Designing a minibinder against a TonB C-terminal domain-containing protein

The target was a bacterial TonB C-terminal domain-containing protein.

Target sequence: MKKLICLVLLLLNGCIARYKDISRLPEYSSLIGKHYVLTSDMYISGVNAPPGYGSEIDYYKISPIHPTWSGPELISRHILSTNNILTVKNIRKCTNCPFEDRIEAVVTTHPYIPAINDVPVRIRLKYLFSADFAKQTD

Starting binder sequence: HSRRERRKMRRVLRILRKILRILTKIKWAVAKVLKKEIDAYAEEQIAAAGGNDEELKRELSVWRDDMYEANMRELNRIMAEIMIKATIKLLAQ

Predicted starting complex, target first:
């Protein structure tokens, strides 16, 4: 019984997005602990992740305001203003994303504090590195 | 536990692994088609605006990122729903 439940859960894990921590790679290791100030207002959105549709926030996504997406998995959306600083905790790469090579920073925000504080806050690396949205301060 | 229970469990897992492999291949094939459609729409809008509207290009780049991510979530939800339903049916036999 325990073996069957574990194996079924492992099989269902093949149905969700999976990430590898790549923080130790030479091109990313220097980013850990660095600070980025926002140069544009952005959305911080609480998202419910597969499987199913629930009402809980499984992660926060920091993304540009325009254009924006809306769907049933969007649980909350707030403005993350330009006085906010993102601190890089780690860098991760999606290993099973079919649309693109997806690399993200997991960050903390200040002074904004997400209502749910035990889930990851993520931003696409391409937005973190774009002068339109953020600038490294250290 | 019993030999009969172990055989049933092995059969259920074998079937579920096969279904997962097939669904994974379908997911990647559907994503490839969706990507072509999303990319074509963005390129069509850029061309319709004359090809030099840099703000439009930036906005469509963000829109594409959102569309990729939303479609990935939806494909994963469908796949997970199928796997859960198949598991329930096979365990009920």
């Amino acid at each position: 019984m325990k073996k069957l439940i574990c194996l079924v859960l492992l099989l269902l894990n093949g149905c969700i997005a999976r990430y590898k921590d790549i923080s130790r790679l030479p091109e990313y290791s220097s980013l850990i602990g660095k600070h980025y100030v926002l140069t544009s207002d952005m959305y911080i959105s609480g998202v419910n992740a597969p499987p199913g549709y629930g009402s809980e926030i499984d992660y926060y996504k920091i993304s540009p305001i325009h254009p924006t997406w809306s769907g049933p998995e969007l649980i909350s959306r707030h403005i993350l203003s330009t006085n906010n600083i993102l601190t890089v905790k780690n860098i991760r790469k999606c290993t099973n994303c079919p649309f693109e090579d997806r690399i993200e920073a997991v960050v903390t925000t200040h002074p904004y504090i997400p209502a749910i504080n035990d889930v990851p806050v993520r931003i696409r690396l391409k937005y973190l590195f774009s002068a339109d949205f953020a600038k490294q301060t250290d | 536990h019993s030999r009969r229970e172990r055989r049933k469990m092995r059969r259920v897992l074998r079937i579920l692994r096969k279904i997962l492999r097939i669904l994974t291949k379908i997911k990647w094939a559907v994503a490839k088609v969706l990507k072509k459609e999303i990319d074509a729409y963005a390129e069509e809008q850029i061309a319709a605006a004359g090809g030099n509207d840099e703000e439009l290009k930036r906005e469509l780049s963000v829109w594409r990122d959102d569309m990729y991510e939303a479609n990935m979530r939806e494909l994963n939800r469908i796949m997970a729903e199928i796997m859960i339903k198949a598991t329930i049916k096979l365990l009920a036999q």

The structures and binding effects described here, however plausible, were all predicted rather than measured.

Trial 1. Changing binder Val62 to Leu and Tyr68 to Val gave a variant that scored below the starting design. Leu62 kept target Pro64 and Tyr127 as neighbours but exchanged His66 for Ile65 and Phe133. Tyr68 had rested against target Phe99 and Glu100, whereas the short valine only grazed Glu100. Either replacement could have been responsible, and the starting sequence remained the working design.

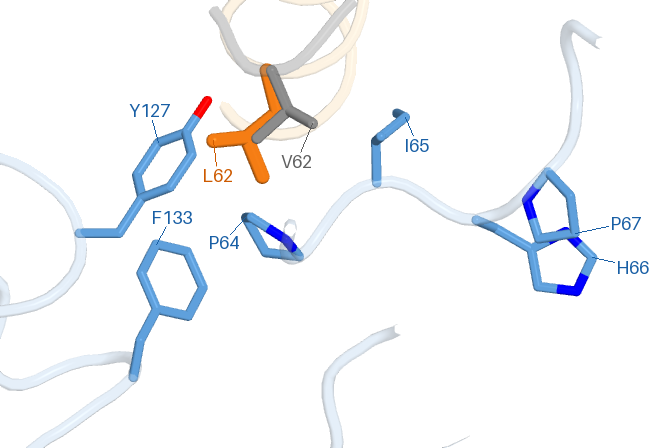
Binder Val62 to Leu, with the old side chain gray, the new one orange, and target residues including Pro64, Tyr127 and Phe133 blue. The close-ups each come from a single predicted structure, whose polar contacts are dashed; the text goes by what most predictions agree on, which may be fewer bonds.

Trial 2. The binder replacements Asp65 to Glu and Arg77 to Ala were predicted to weaken binding. Glu65 preserved the salt bridge to target Lys126 and the hydrogen bond to Tyr127, but lost the bridge to Arg124. Ala77 gave up arginine's hydrogen bonds to the target backbone at Asn48 and Gly52. Binder Arg73 took those over, apparently without making up the overall loss.

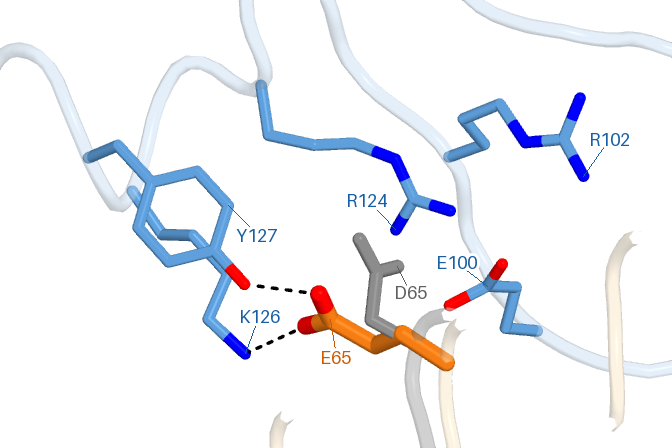
Binder Asp65 to Glu beside target Glu100, Arg124, Lys126 and Tyr127.

Trial 3. With Tyr68 to Leu and Met79 to Trp, the binder scored about level with the working design, which was retained. Leu68 stayed against target Glu100 but left Phe99, which binder Lys32 now reached. Trp79, despite its bulk, made less contact with target Cys15 than methionine had. Neither original side chain appeared indispensable.

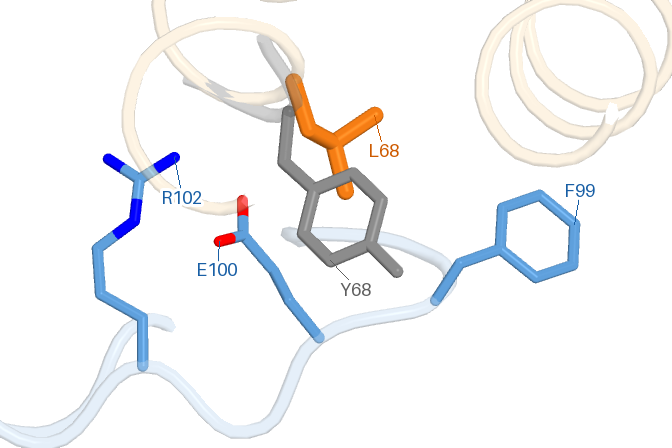
Binder Tyr68 to Leu with target Phe99, Glu100 and Arg102.

Trial 4. A binder carrying Glu69 to Ser and Arg73 to Glu underperformed in silico. The small, neutral serine lost Glu69's salt bridges to target Lys61 and Arg102. Binder Arg73 had paired with the target's own Glu73, and reversing the charge ended that pairing, though a hydrogen bond to target Tyr59 survived. Poorer charge matching was a likely cause.

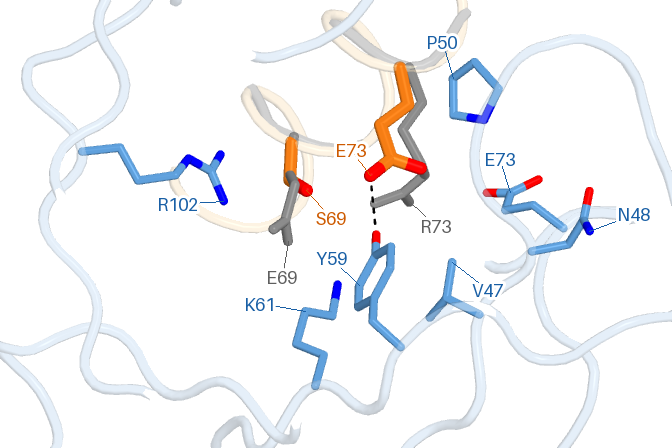
Binder Glu69 to Ser and Arg73 to Glu among target Tyr59, Lys61, Glu73 and Arg102.

Trial 5. Binder Asp65 to Trp and Asp66 to Asn scored far below the working design. The aspartates had formed salt bridges, Asp65 with target Arg124 and Lys126, and Asp66 with target Lys61. The variant could not be placed reliably on the target, so its contacts were unknown. Removing negative charge while adding bulk plausibly suited this basic surface poorly.

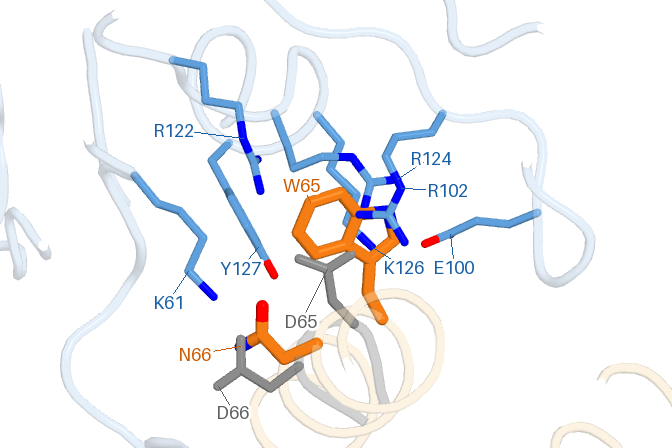
Binder Asp65 to Trp and Asp66 to Asn, superimposed on the earlier design's pose, near target Lys61, Arg124 and Lys126.

Trial 6. When binder Ile19 went to Val and Glu59 to Arg, the modelled interface improved, and this variant became the working design. Neither position touched the target consistently, before or after. Elsewhere, binder Asp65 gained a backbone hydrogen bond with target Arg124, binder Glu69 formed a salt bridge to that same arginine, and binder Asn76 hydrogen-bonded to the backbone of target Cys15. The effect was presumably indirect, and the contacts did not reveal which replacement produced it.

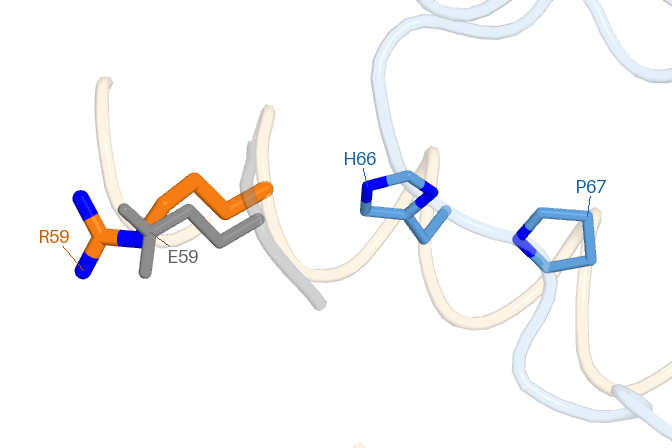
Binder Glu59 to Arg with target His66 and Pro67.

Trial 7. Lys35 to Glu and Leu75 to Ala in the binder were predicted to weaken binding greatly. Both original side chains had lain against target Phe99. Glu35 still did, but Ala75 no longer reached the target. The cost may have come from stripping hydrophobic cover from the ring, from bringing another acid toward the loop bearing target Glu100, or from both.

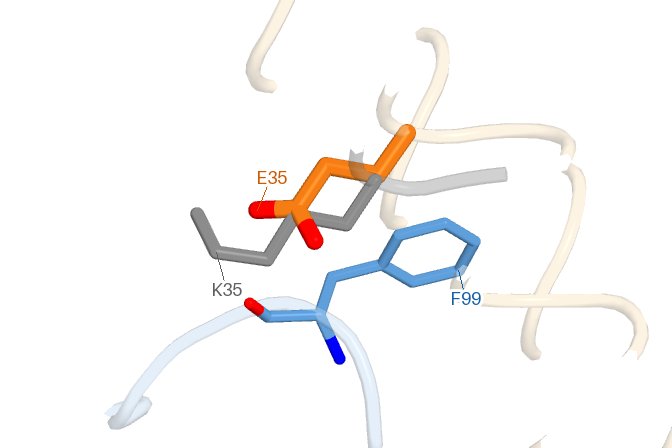
Binder Lys35 to Glu next to target Phe99.

Trial 8. Changing binder Arg17 to Glu and Leu34 to Ala left predicted binding essentially unchanged, and the working design stood. Position 17 only skimmed target Leu11 with either charge, and Ala34 still met target Phe99 as leucine had. Neither position seemed to depend much on its particular side chain.

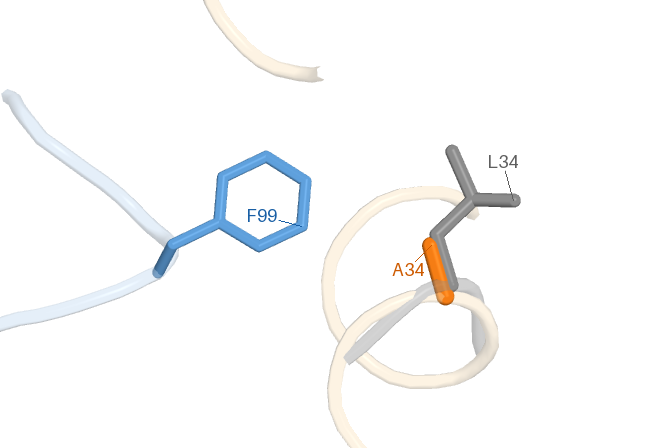
Binder Leu34 to Ala alongside target Phe99.

Trial 9. After the binder replacements Leu13 to Thr and Glu69 to Leu, the modelled interface deteriorated sharply. Thr13 maintained the contact with target Leu7. Leu69 still touched target Arg102 but could not reproduce glutamate's salt bridges to Lys61 and Arg124. A hydrocarbon side chain among positive charges was the likelier culprit, although the paired replacements left that unproven.

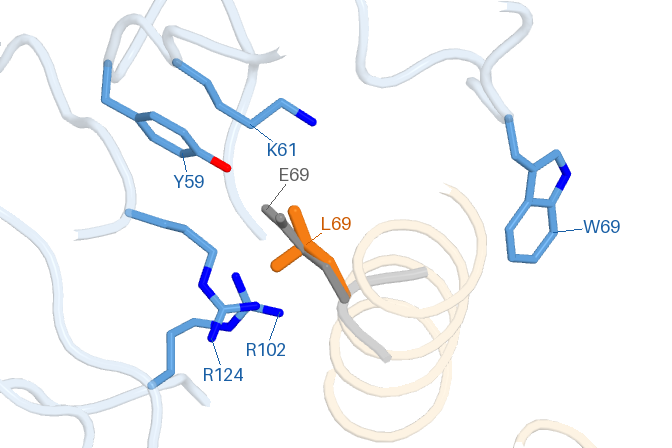
Binder Glu69 to Leu amid target Lys61, Arg102 and Arg124.

Trial 10. Binder Leu16 to Val and Leu91 to Ala performed on a par with the working design in silico and were not adopted. The shorter side chains lost their respective contacts with target Leu11 and Leu4, while binder Met83 picked up target Cys15 and binder Thr87 reached target Leu7. Individual contacts along this hydrophobic target helix therefore looked replaceable.

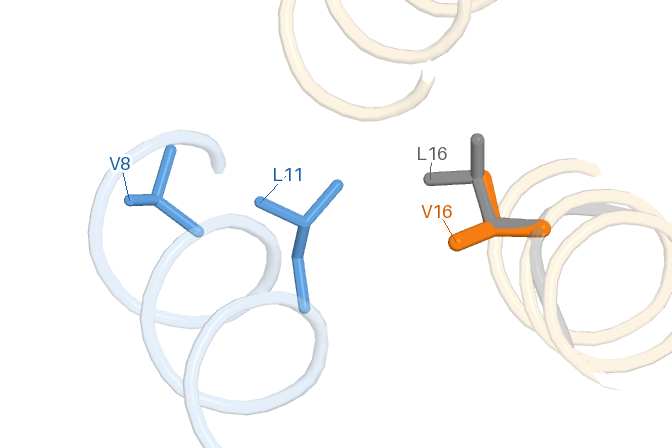
Binder Leu16 to Val with target Val8 and Leu11.

Trial 11. The binder with Lys35 to Val and Asp65 to Leu underperformed by a wide margin in silico. Val35 remained against target Phe99. Leu65 held on to the backbone hydrogen bond with target Arg124, but lost aspartate's salt bridge to Lys126 and hydrogen bond to Tyr127. Leucine branches much as aspartate does, which suggested that this site needed the carboxylate as well as the shape.

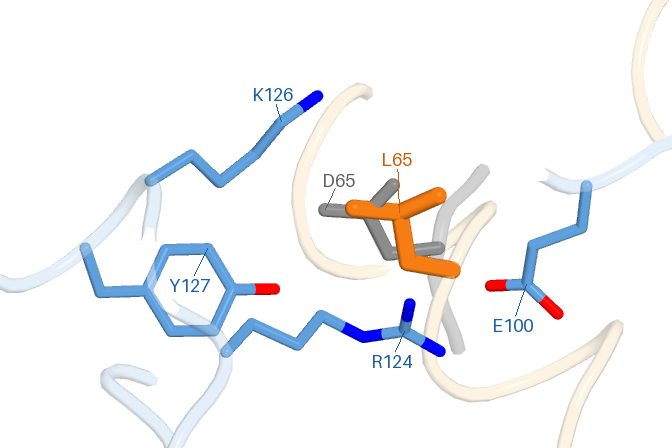
Binder Asp65 to Leu near target Arg124, Lys126 and Tyr127.

Trial 12. Together, binder Asp66 to Trp and Ala70 to Met were predicted to weaken binding substantially. In the working design, Asp66 nestled against target Ile65, Pro67 and Thr68 and hydrogen-bonded to Thr68 and Trp69. Its replacement leaned on target Lys61 and Thr68 without those bonds, while Met70 touched target Trp69 just as alanine had. This target loop probably preferred a small hydrogen-bond acceptor to a large ring.

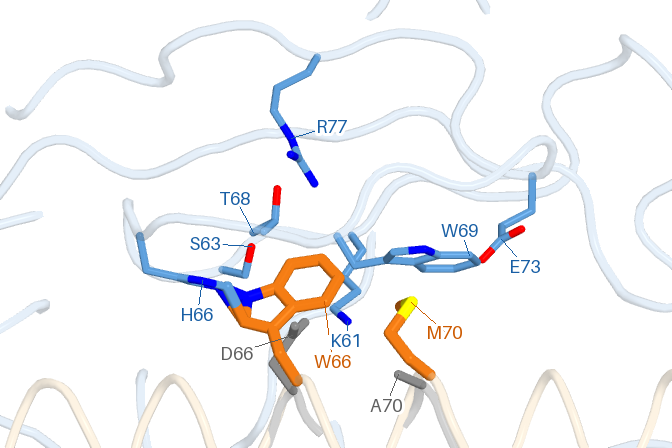
Binder Asp66 to Trp and Ala70 to Met beside target Lys61, Thr68 and Trp69.

Trial 13. Pairing Asp65 to Trp with Tyr68 to Met produced a binder that scored far below the working design. Trp65 lay against target Phe99 and Glu100, abandoning aspartate's links to Arg124, Lys126 and Tyr127. Met68 kept target Phe99 but lost Glu100. Since position 68 had tolerated leucine in trial 3, the missing polar network at position 65 was the more persuasive explanation.

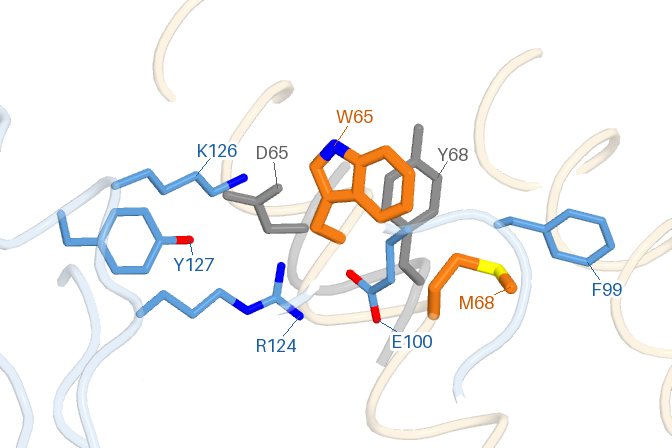
Binder Asp65 to Trp and Tyr68 to Met with target Phe99, Glu100, Arg124 and Lys126.

Trial 14. With binder Tyr68 to Phe and Asn76 to Trp, the modelled interface deteriorated. Phe68 retained target Glu100 but no longer met Phe99. Trp76 spread across target Cys15, Ile16 and Ala17, at the price of asparagine's hydrogen bond to the Cys15 backbone. The broader contact may have been a poor trade for a well-placed polar bond, though either replacement could have contributed.

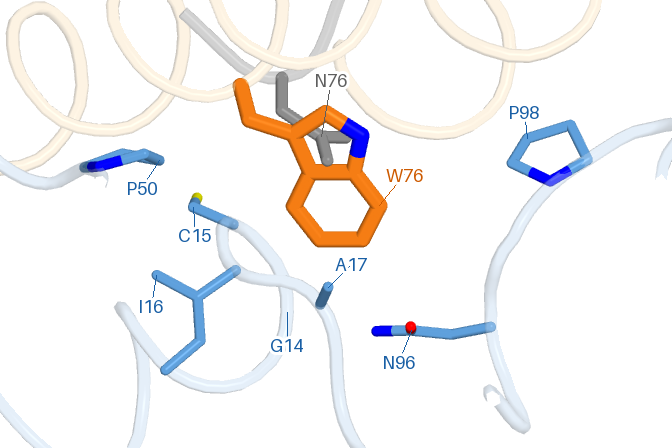
Binder Asn76 to Trp by target Cys15, Ile16 and Ala17.

Trial 15. Binder Ile84 to Val and Leu91 to Phe made no appreciable difference to predicted binding, so the working design was kept. Val84 preserved the contact with target Leu12, and Phe91 reached target Leu7 in addition to Leu4. This stretch seemed to accept hydrophobic side chains of various sizes.

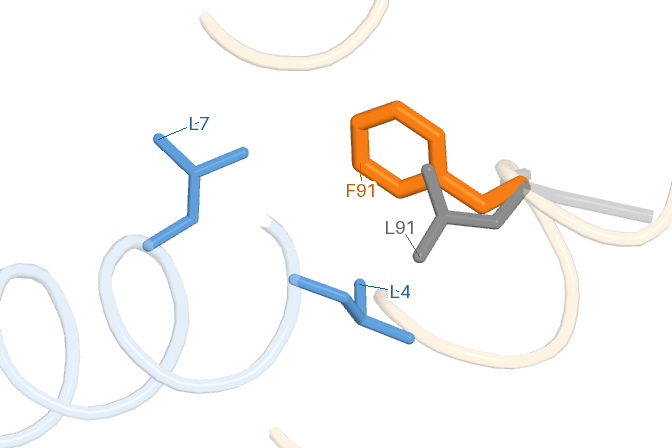
Binder Leu91 to Phe with target Leu4 and Leu7.

Trial 16. Glu69 to His and Ala80 to Val gave a binder that underperformed badly in silico. His69 hydrogen-bonded to target Tyr59 but lacked the salt bridges to Lys61 and Arg124. Val80 kept target Cys15 and added Pro51. As with serine and leucine earlier, the absence of a negative charge at binder position 69 offered the simplest explanation.

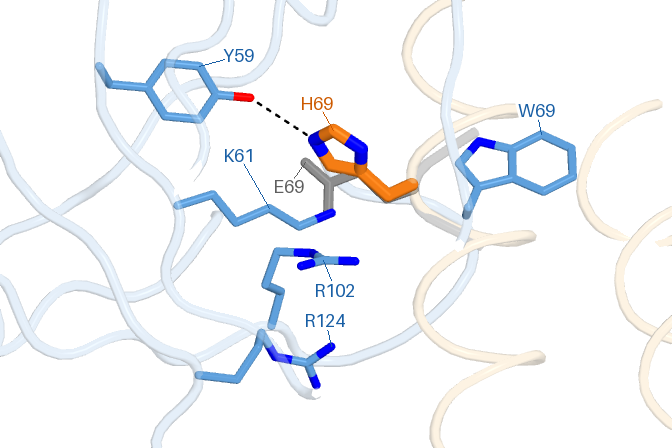
Binder Glu69 to His among target Tyr59, Lys61, Arg102 and Arg124.

Trial 17. The binder replacements Met72 to Glu and Met79 to Glu were predicted to strengthen binding, and both entered the working design. Glu72 lost methionine's contact with target Pro98, stayed against Cys97 and Phe99, and added a salt bridge to Arg102. Glu79 continued to touch target Cys15, and binder Glu81 newly met target Tyr53. Glutamate's methylene groups can lie against nonpolar atoms while its tip pairs with a charge. The new bridge may thus have outweighed repulsion from nearby target Glu100, but neither replacement was tested alone.

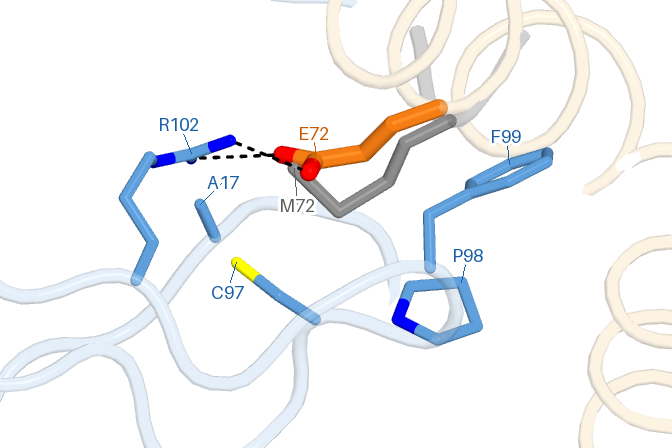
Binder Met72 to Glu near target Cys97, Pro98, Phe99 and Arg102.

Trial 18. Changing binder Met9 to Leu and Ala70 to Lys gave a variant that scored about the same as the working design, and it was not carried forward. Leu9 inherited the contact with target Leu4, and Lys70 the one with target Trp69. Position 70 apparently had room for a long side chain, which pointed further toward Asp66 to Trp as the difficulty in trial 12.

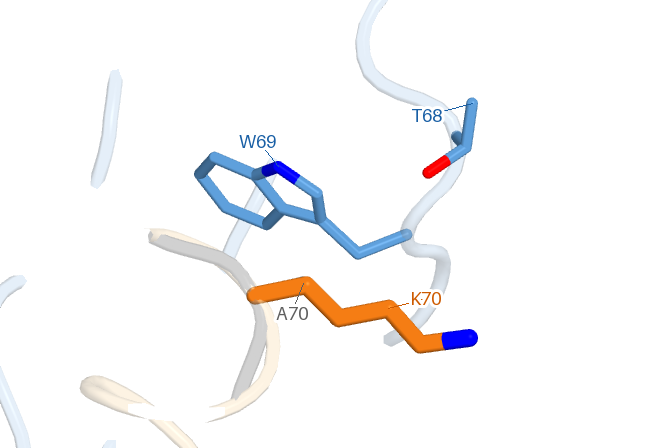
Binder Ala70 to Lys beside target Thr68 and Trp69.

The best design overall came from trial 17 and carried Ile19 to Val, Glu59 to Arg, Met72 to Glu and Met79 to Glu. It scored far above the starting design, and its interface was predicted with confidence.

Final binder sequence: HSRRERRKMRRVLRILRKVLRILTKIKWAVAKVLKKEIDAYAEEQIAAAGGNDEELKRRLSVWRDDMYEANERELNRIEAEIMIKATIKLLAQ

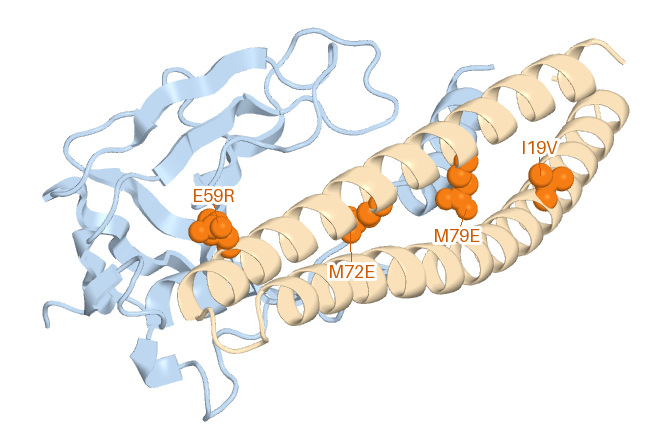
The whole final complex, with the target pale blue, the binder pale orange and the side chains that differ from the start shown as orange spheres.

Above all, the predictions favored acidic side chains on the binder's second helix, facing the target's basic surface. In the final model, binder Asp65 engaged target Arg124, Lys126 and Tyr127; binder Asp66 engaged target Lys61 and Thr68; and binder Glu69 bridged to target Lys61, Arg122 and Arg124. Every variant that altered one of these acids scored lower, though each also carried a second replacement. Binder Glu72 extended the pattern to target Arg102.

Around this core, the models favored keeping nonpolar cover on target Phe99, probably including binder Leu75, and side chains able to hydrogen-bond to the target backbone, such as binder Arg73 and Asn76. Binder positions 9, 16, 84 and 91, along the target's hydrophobic helix, accepted other nonpolar residues without predicted gain. Binder Val19 and Arg59 were favored as a pair despite making no lasting target contact. The changes to avoid, by these predictions, were neutral or bulky residues at binder positions 65, 66 and 69 and, less certainly, charge reversal at 35 or 73, alanine at 75 or 77, and a large ring at 76.